# Mutating an antibody Fv against a 2Fe-2S ferredoxin-type protein

The target is a 2Fe-2S ferredoxin-type domain-containing protein from Betaproteobacteria.

Target sequence (residues named without a prefix): MSETAPQPVFRVTLLPGGETFDCAADQPLMLAGLAAGVALPWSCRNGTCRTCISQLLQGRIEHNIPWPGLSAEEKAQGWVLPCVACPRSDVTLQCV

Starting Fv (heavy chain H: and light chain L:, each numbered sequentially): VH: EVQLVQSGAEVKKPGESLKISCKGSGYKFTEYRIGWVRQMPGKGLEWMGDIDLLYGVTTYSEKFKVQVTISADKSISTAYLQWSSLKASDTAMYYCARDLLLEEGEVYSVYGYWGQGTLVTVSS VL: DIVMTQTPLSLSVTPGQPASISCRSSQSLLLTDGESILHWYLQKPGQSPQLLIYKASNRASGVPDRFSGSGSGTDFTLKISRVEAEDVGVYYCSQSYQQPPTFGQGTKVEIK

Co-folded model of the target and the binder:
């Protein structure tokens, strides 16, 4: 019998507005923000992810699909797709 | 080898404009952010802001966001720090710096490479 | 903003002796995986800052092993096991856990 701990929950901060919400480690950032009622520039709940592109200013994320639509240069500079990005720490995002 | 070379020292009067530069070489310029750090005479280090070199997106410290403009010209691998109207209190050394490479999906500003600094003196 | 407080503000050290600098943050810099997002820089006289330690305990490339970092959460220490003449300068701790990145006020290390 293995014991299963609850998924960690992380704090997400959006700049420049300073809005915050909680997001579980197995939950995409976009879905958590929508569920929290945060006004987001992200227009779609079903994963239309290029329009949601955001910059990770600090923190760790992991995309939950093997081929996110990001170039190597975008990944290197911390660009993420919140519709398929799950947090691995508290994160600060800048919406553009 | 990674190098950041800044423009030379400047002596200015209050009210004048100024644009100083930071040219990167020895790495792929568009893959890293460039930050700007101020050091007032005899004082410590202050982060001013940074710029993403792929899309030109800037982030500013609240203290500096109406004081300066950060920009870049990736065709010549150069970042800029600019004032529209200098004040005597802008007298300081200004450094540009580039992040150390971290893991994919992980972003924390850790400045592994620094320019030589640009001394800006503003006096009447 | 996260305030970084260093002690002491200056040290006078006999060559070959150890030195220790403390850094305290106004809030935790600790991630859930046990890493702390705290860095150390050295600014030698007349020079630009240079990275010594990142994420509390990782030495940057080319940094001698007499430099070590320790600590977690809010309390951090930089140690120099045997101070050499080339180690003089101002040491800064810095956090990049939260926007904006901030620096401690600096610790000046000089040879006695």

Nothing here is measured: all structures and effects on binding are a model's predictions.

## Trial 1: H:p.Glu104Ala

H:Glu104 in CDR-H3 only grazes target Lys75. Bearing alanine here, the binder is predicted to bind less strongly. The variant cannot be placed reliably, so contacts offer no explanation, though lost attraction to the lysine may contribute. The starting Fv remains the working design.

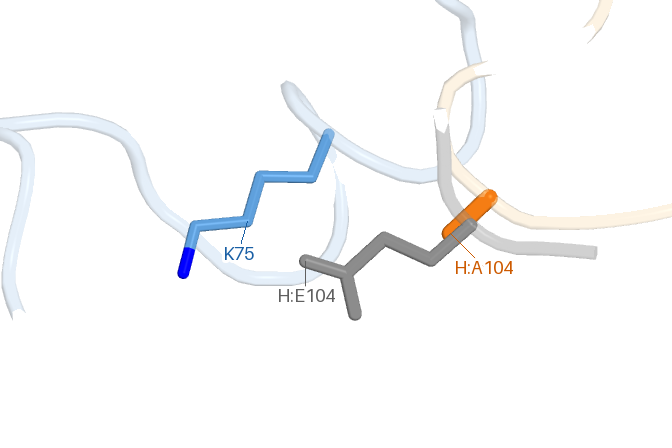
H:p.Glu104Ala beside target Lys75, with the old side chain gray, the new one orange and the target blue. Dashes in these pictures mark polar contacts in a single prediction; the discussion ignores those that don't recur across predictions.

## Trial 2: L:p.Ser96Asp and L:p.Gln99Ala

In CDR-L3, L:Ser96 brushes target Gln58 and L:Gln99 rests against it. The prediction is that these mutations leave the binder binding far less tightly. No dependable structure emerges, and their effects cannot be separated. Both are dropped.

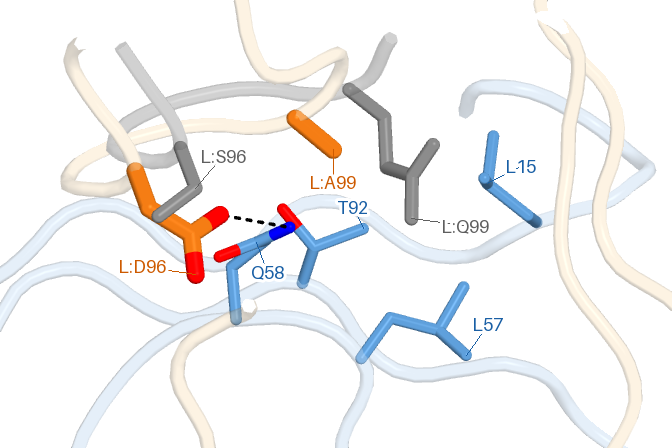
L:p.Ser96Asp and L:p.Gln99Ala with target Leu15, Leu57, Gln58 and Thr92.

## Trial 3: H:p.Tyr108Met

H:Tyr108 in CDR-H3 lies against target Gln58 and Gly59 and hydrogen-bonds to Ser89. When methionine is introduced, predicted binding declines sharply. The variant's position is uncertain, but methionine lacks both the ring and the hydroxyl that probably make those contacts. Tyrosine stays.

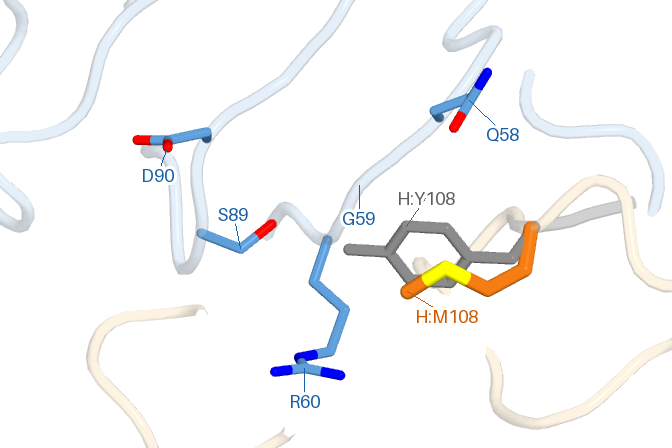
H:p.Tyr108Met with target Gln58, Gly59 and Ser89.

## Trial 4: H:p.Leu101Arg and H:p.Gly105Phe

In CDR-H3, H:Leu101 has no lasting target contact, while H:Gly105 shares a backbone hydrogen bond with target Ile61. The modeled interaction benefits from the pair, and both join the working design.

H:Phe105 keeps that bond and nestles among target Ile61, His63, Leu70, Lys75 and Val80. H:Arg101 meets Ala76, while H:Lys28 loses its salt bridge to Glu73. Filling a largely nonpolar pocket plausibly helps, although this trial isolates neither mutation.

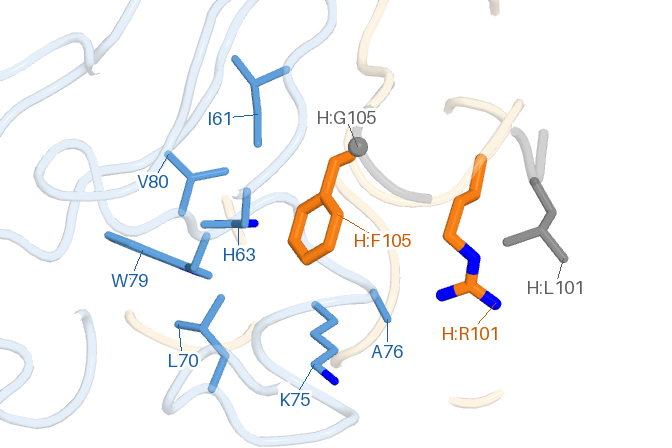
H:p.Leu101Arg and H:p.Gly105Phe with target Ile61, His63, Leu70, Lys75, Ala76 and Val80.

## Trial 5: L:p.Gln99Leu

L:Gln99 now touches target Gln58 and Thr92. Should the binder carry leucine here, its affinity is expected to rise. L:Leu99 sits against Leu57 and Gln58, with a backbone hydrogen bond to the latter. A nonpolar side chain probably suits Leu57 better than an amide does. The mutation is kept.

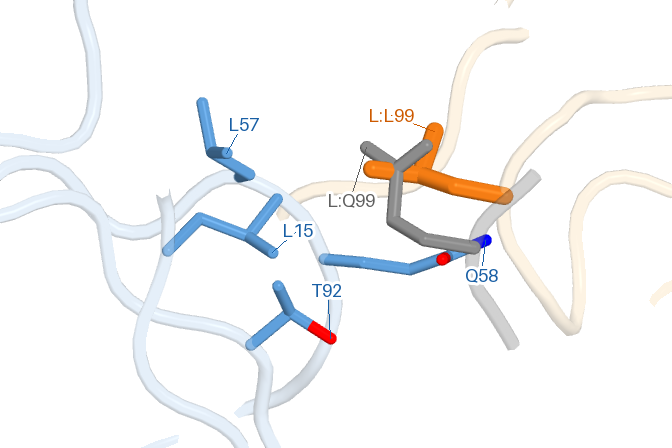
L:p.Gln99Leu with target Leu15, Leu57, Gln58 and Thr92.

## Trial 6: H:p.Glu106Gln

H:Glu106 in CDR-H3 lies along target Arg60 and forms a salt bridge with it. Glutamine is modeled in this case, and it appears to impair binding severely. No reliable complex results, but glutamine is similar in shape, which points to the missing charge. Glutamate stays.

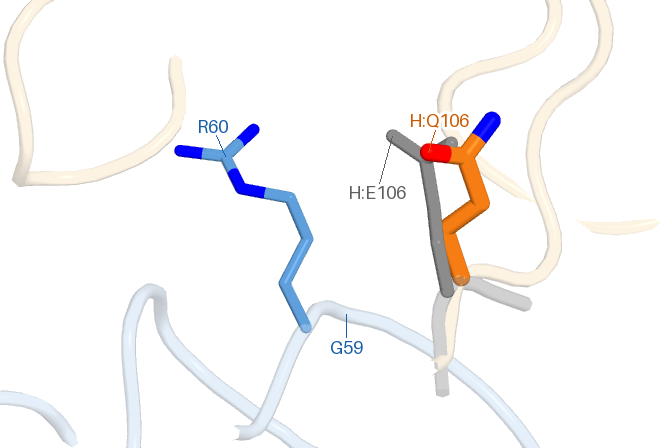
H:p.Glu106Gln with target Gly59 and Arg60.

## Trial 7: L:p.Asp33Gln

L:Asp33 in CDR-L1 also forms a salt bridge with target Arg60. Bearing glutamine, the binder is computed to bind less strongly. L:Gln33 merely skims Arg88, and nearby L:Glu35 loses its own bridge to Arg60, suggesting that these acids hold the arginine together. The mutation is dropped.

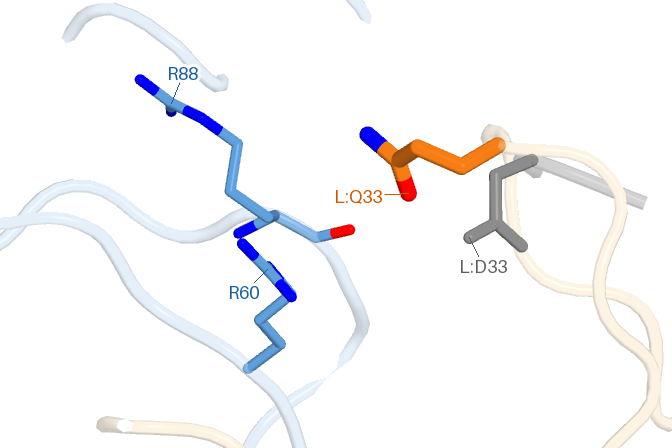
L:p.Asp33Gln with target Arg60 and Arg88.

## Trial 8: L:p.Leu31Thr and L:p.Glu35Asp

In CDR-L1, L:Leu31 lightly touches target Arg60 and Ser89, and L:Glu35 pairs with the charge of Arg60. These mutations probably leave the binder binding less tightly, according to the model. Neither new residue keeps a steady contact. Aspartate may be too short to reach Arg60, but losing the leucine could also matter. Neither is kept.

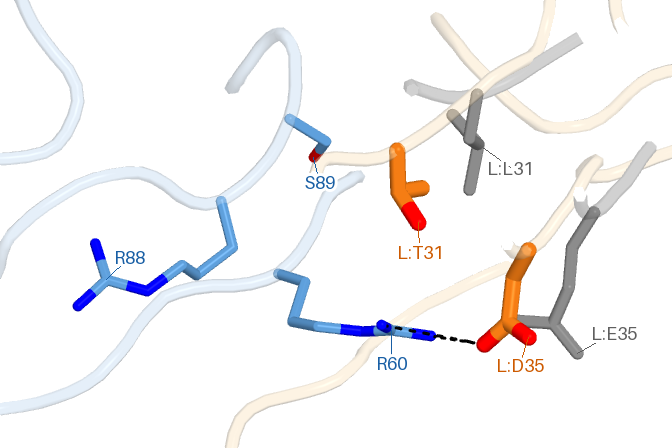
L:p.Leu31Thr and L:p.Glu35Asp with target Arg60, Arg88 and Ser89.

## Trial 9: H:p.Phe105His and L:p.Leu99Lys

H:Phe105 fills the pocket by target Ile61, and L:Leu99 covers Leu57 and Gln58. When both mutations are introduced, predicted binding declines steeply. There is no trustworthy structure to inspect, but each brings polarity to a nonpolar contact, and either could be responsible. The working design is unchanged.

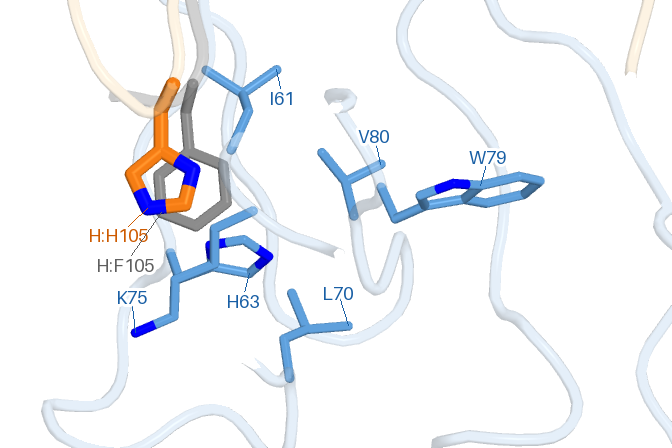
H:p.Phe105His with target Ile61, His63, Leu70, Lys75 and Val80.

## Trial 10: H:p.Asp52Asn and H:p.Tyr108Ile

H:Asp52 in CDR-H2 rests on target Trp79, while H:Tyr108 contacts Gln58, Gly59 and Ser89. The computed interaction with this variant suffers. H:Asn52 gains hydrogen bonds to Gln55 and Gln77, but H:Ile108 scarcely reaches Gln58. Losing the tyrosine may outweigh the new bonds, though asparagine is untested alone. Both are discarded.

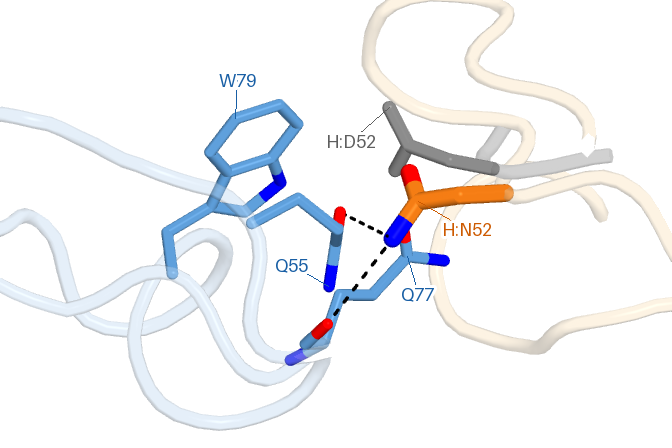
H:p.Asp52Asn with target Gln55, Gln77 and Trp79.

## Trial 11: H:p.Phe105Asn

H:Phe105 touches target Ile61, His63, Leu70, Lys75 and Val80. Should the binder carry asparagine instead, its predicted affinity falls greatly. H:Asn105 retains only the backbone bond and packing with Ile61, so the ring's reach across the pocket seems important. Phenylalanine stays.

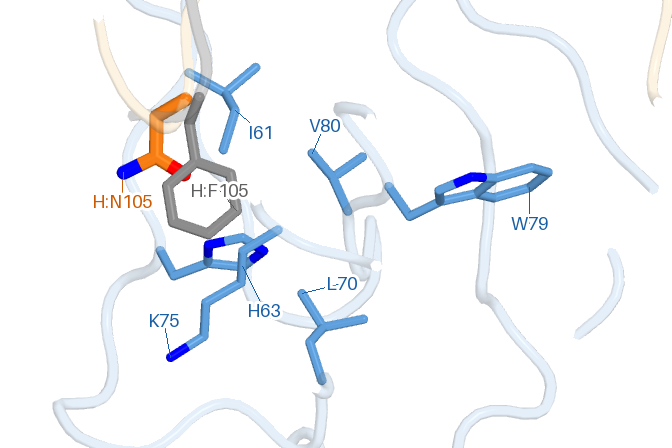
H:p.Phe105Asn with target Ile61, His63, Leu70, Lys75 and Val80.

## Trial 12: H:p.Val107Ile

H:Val107 in CDR-H3 lies along target Leu56, Leu57 and Gln58, pairing backbone to backbone with Gly59. Here isoleucine is modeled, and it appears to leave binding about the same. It preserves those contacts and adds Gly78, while L:Tyr97 and L:Leu99 lose backbone bonds to Gln58. The changes may cancel, and valine is retained.

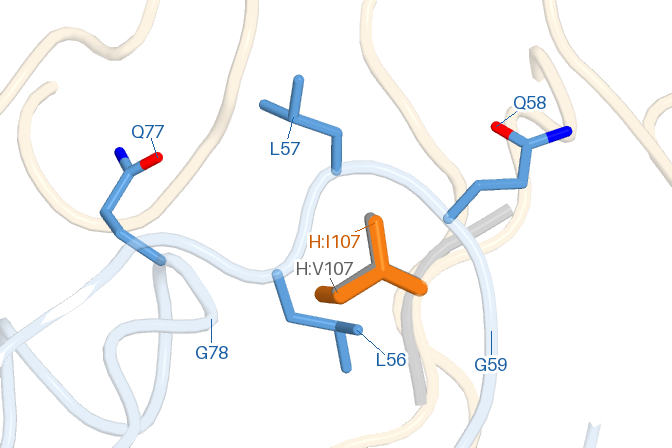
H:p.Val107Ile with target Leu56, Leu57, Gln58, Gly59 and Gly78.

## Trial 13: H:p.Leu53Thr

H:Leu53 in CDR-H2 makes only glancing contact with target Gln77. Bearing threonine, the binder is predicted to bind much more strongly. H:Thr53 hydrogen-bonds to Gln77, whose amide probably prefers a small hydroxyl-bearing neighbor to a bulky hydrocarbon. The mutation enters the working design.

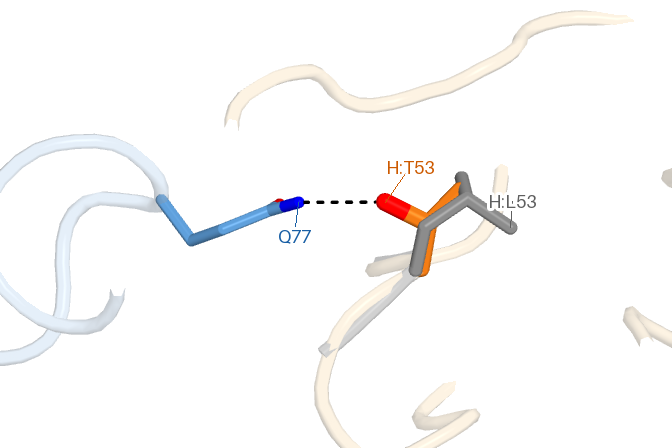
H:p.Leu53Thr with target Gln77.

## Trial 14: H:p.Arg33Tyr

H:Arg33 in CDR-H1 hydrogen-bonds to the backbone of target Leu57. Tyrosine is expected to leave the binder binding far less tightly. The model settles on no clear arrangement; perhaps a rigid ring cannot reach the backbone as a long, flexible arginine does. Arginine stays.

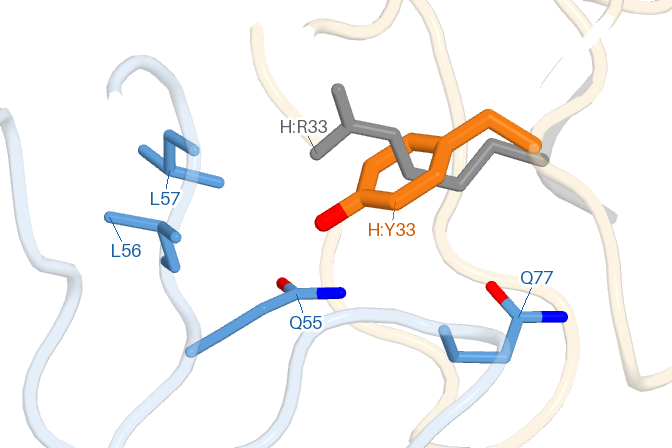
H:p.Arg33Tyr, overlaid on the working design's pose, with target Gln55, Leu56, Leu57 and Gln77.

## Trial 15: H:p.Tyr108Asn

H:Tyr108 now rests on target Gly59 and hydrogen-bonds to Ser89. With asparagine, the modeled interaction suffers badly. H:Asn108 loses both contacts and just grazes Gln58, suggesting that polarity cannot substitute for tyrosine's length and flat surface. The mutation is dropped.

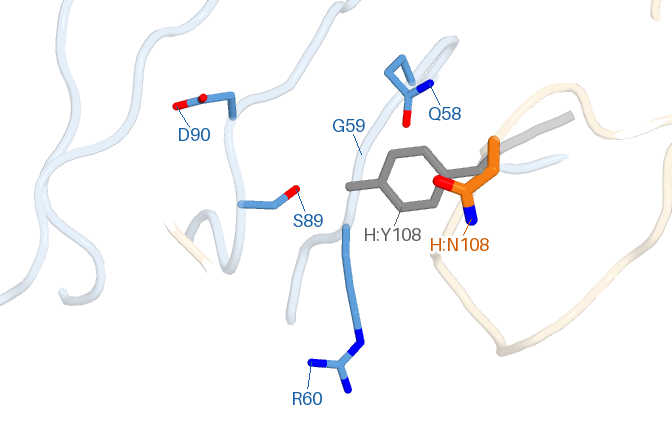
H:p.Tyr108Asn with target Gln58, Gly59 and Ser89.

## Trial 16: H:p.Glu106Arg

This mutation reverses the charge of H:Glu106, a salt-bridge partner of target Arg60. Should the binder carry it, computed affinity falls sharply. H:Arg106 loses Arg60 and only brushes Leu56, Gly59 and Gly78. As with glutamine, the lost charge pair is the likely cause, perhaps compounded by repulsion. Glutamate stays.

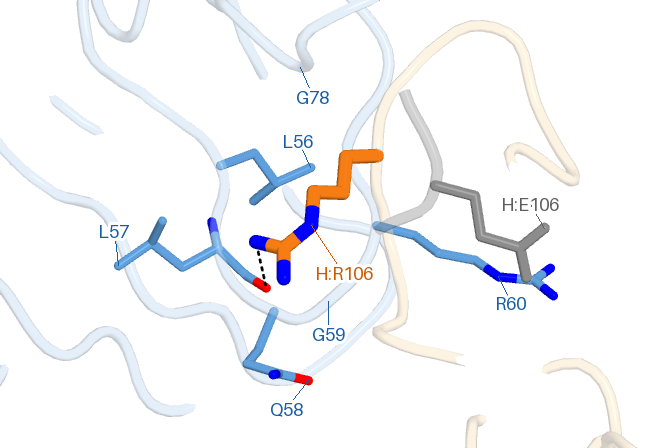
H:p.Glu106Arg with target Leu56, Gly59, Arg60 and Gly78.

## Trial 17: H:p.Phe105Leu

H:Phe105 spans the target pocket from Ile61 to Leu70 and Val80. When leucine is introduced, predicted binding declines steeply. H:Leu105 keeps the backbone bond and touches Ile61, His63 and Lys75, but misses Leu70 and Val80. Being nonpolar is apparently insufficient without the ring's size and shape. Phenylalanine is retained.

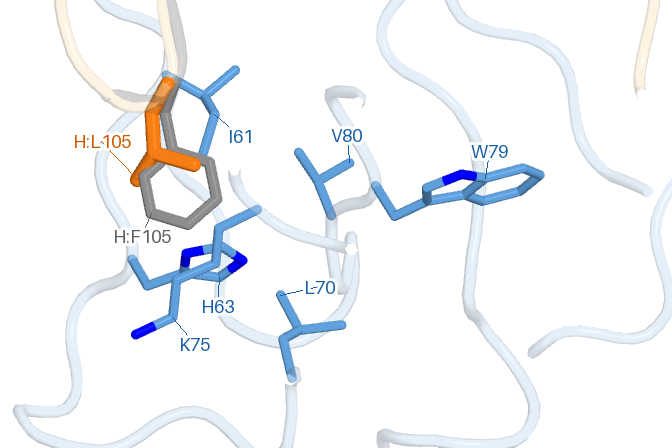
H:p.Phe105Leu with target Ile61, His63, Leu70, Lys75 and Val80.

## The design with H:p.Leu53Thr, H:p.Leu101Arg, H:p.Gly105Phe and L:p.Gln99Leu

The best design of the series carries these four mutations. It has a confidently modeled interface and is predicted to bind far better than the starting Fv.

Final sequence: VH: EVQLVQSGAEVKKPGESLKISCKGSGYKFTEYRIGWVRQMPGKGLEWMGDIDTLYGVTTYSEKFKVQVTISADKSISTAYLQWSSLKASDTAMYYCARDLRLEEFEVYSVYGYWGQGTLVTVSS VL: DIVMTQTPLSLSVTPGQPASISCRSSQSLLLTDGESILHWYLQKPGQSPQLLIYKASNRASGVPDRFSGSGSGTDFTLKISRVEAEDVGVYYCSQSYQLPPTFGQGTKVEIK

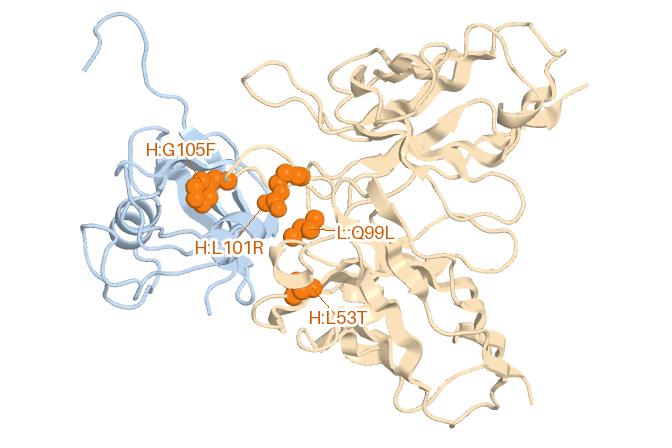
The final complex, with the target pale blue, the binder pale orange and the side chains that differ from the start as orange spheres.

## What this target wants from a binder

The predictions favor a CDR-H3 that pairs with the backbone of target Gly59 and Ile61 and places a large nonpolar ring, H:Phe105, against Leu70 and Val80. Alongside it, they favor tyrosine at H:108 to reach Ser89, and accept either valine or isoleucine at H:107.

Around target Arg60, they favor negative charge from H:Glu106, L:Asp33 and probably L:Glu35. Elsewhere they prefer a small hydrogen-bonding residue, H:Thr53, at Gln77, a nonpolar L:Leu99 against Leu57, and H:Arg33 reaching the backbone of that same leucine. The value of H:Arg101 is unresolved, since it is never tested alone and has no steady contact in the final complex.

The predictions disfavor smaller or more polar residues at H:105, losing the ring at H:108, and neutralizing or reversing the acids around Arg60. Even a lightly engaged residue such as H:Glu104 can carry a predicted cost when trimmed.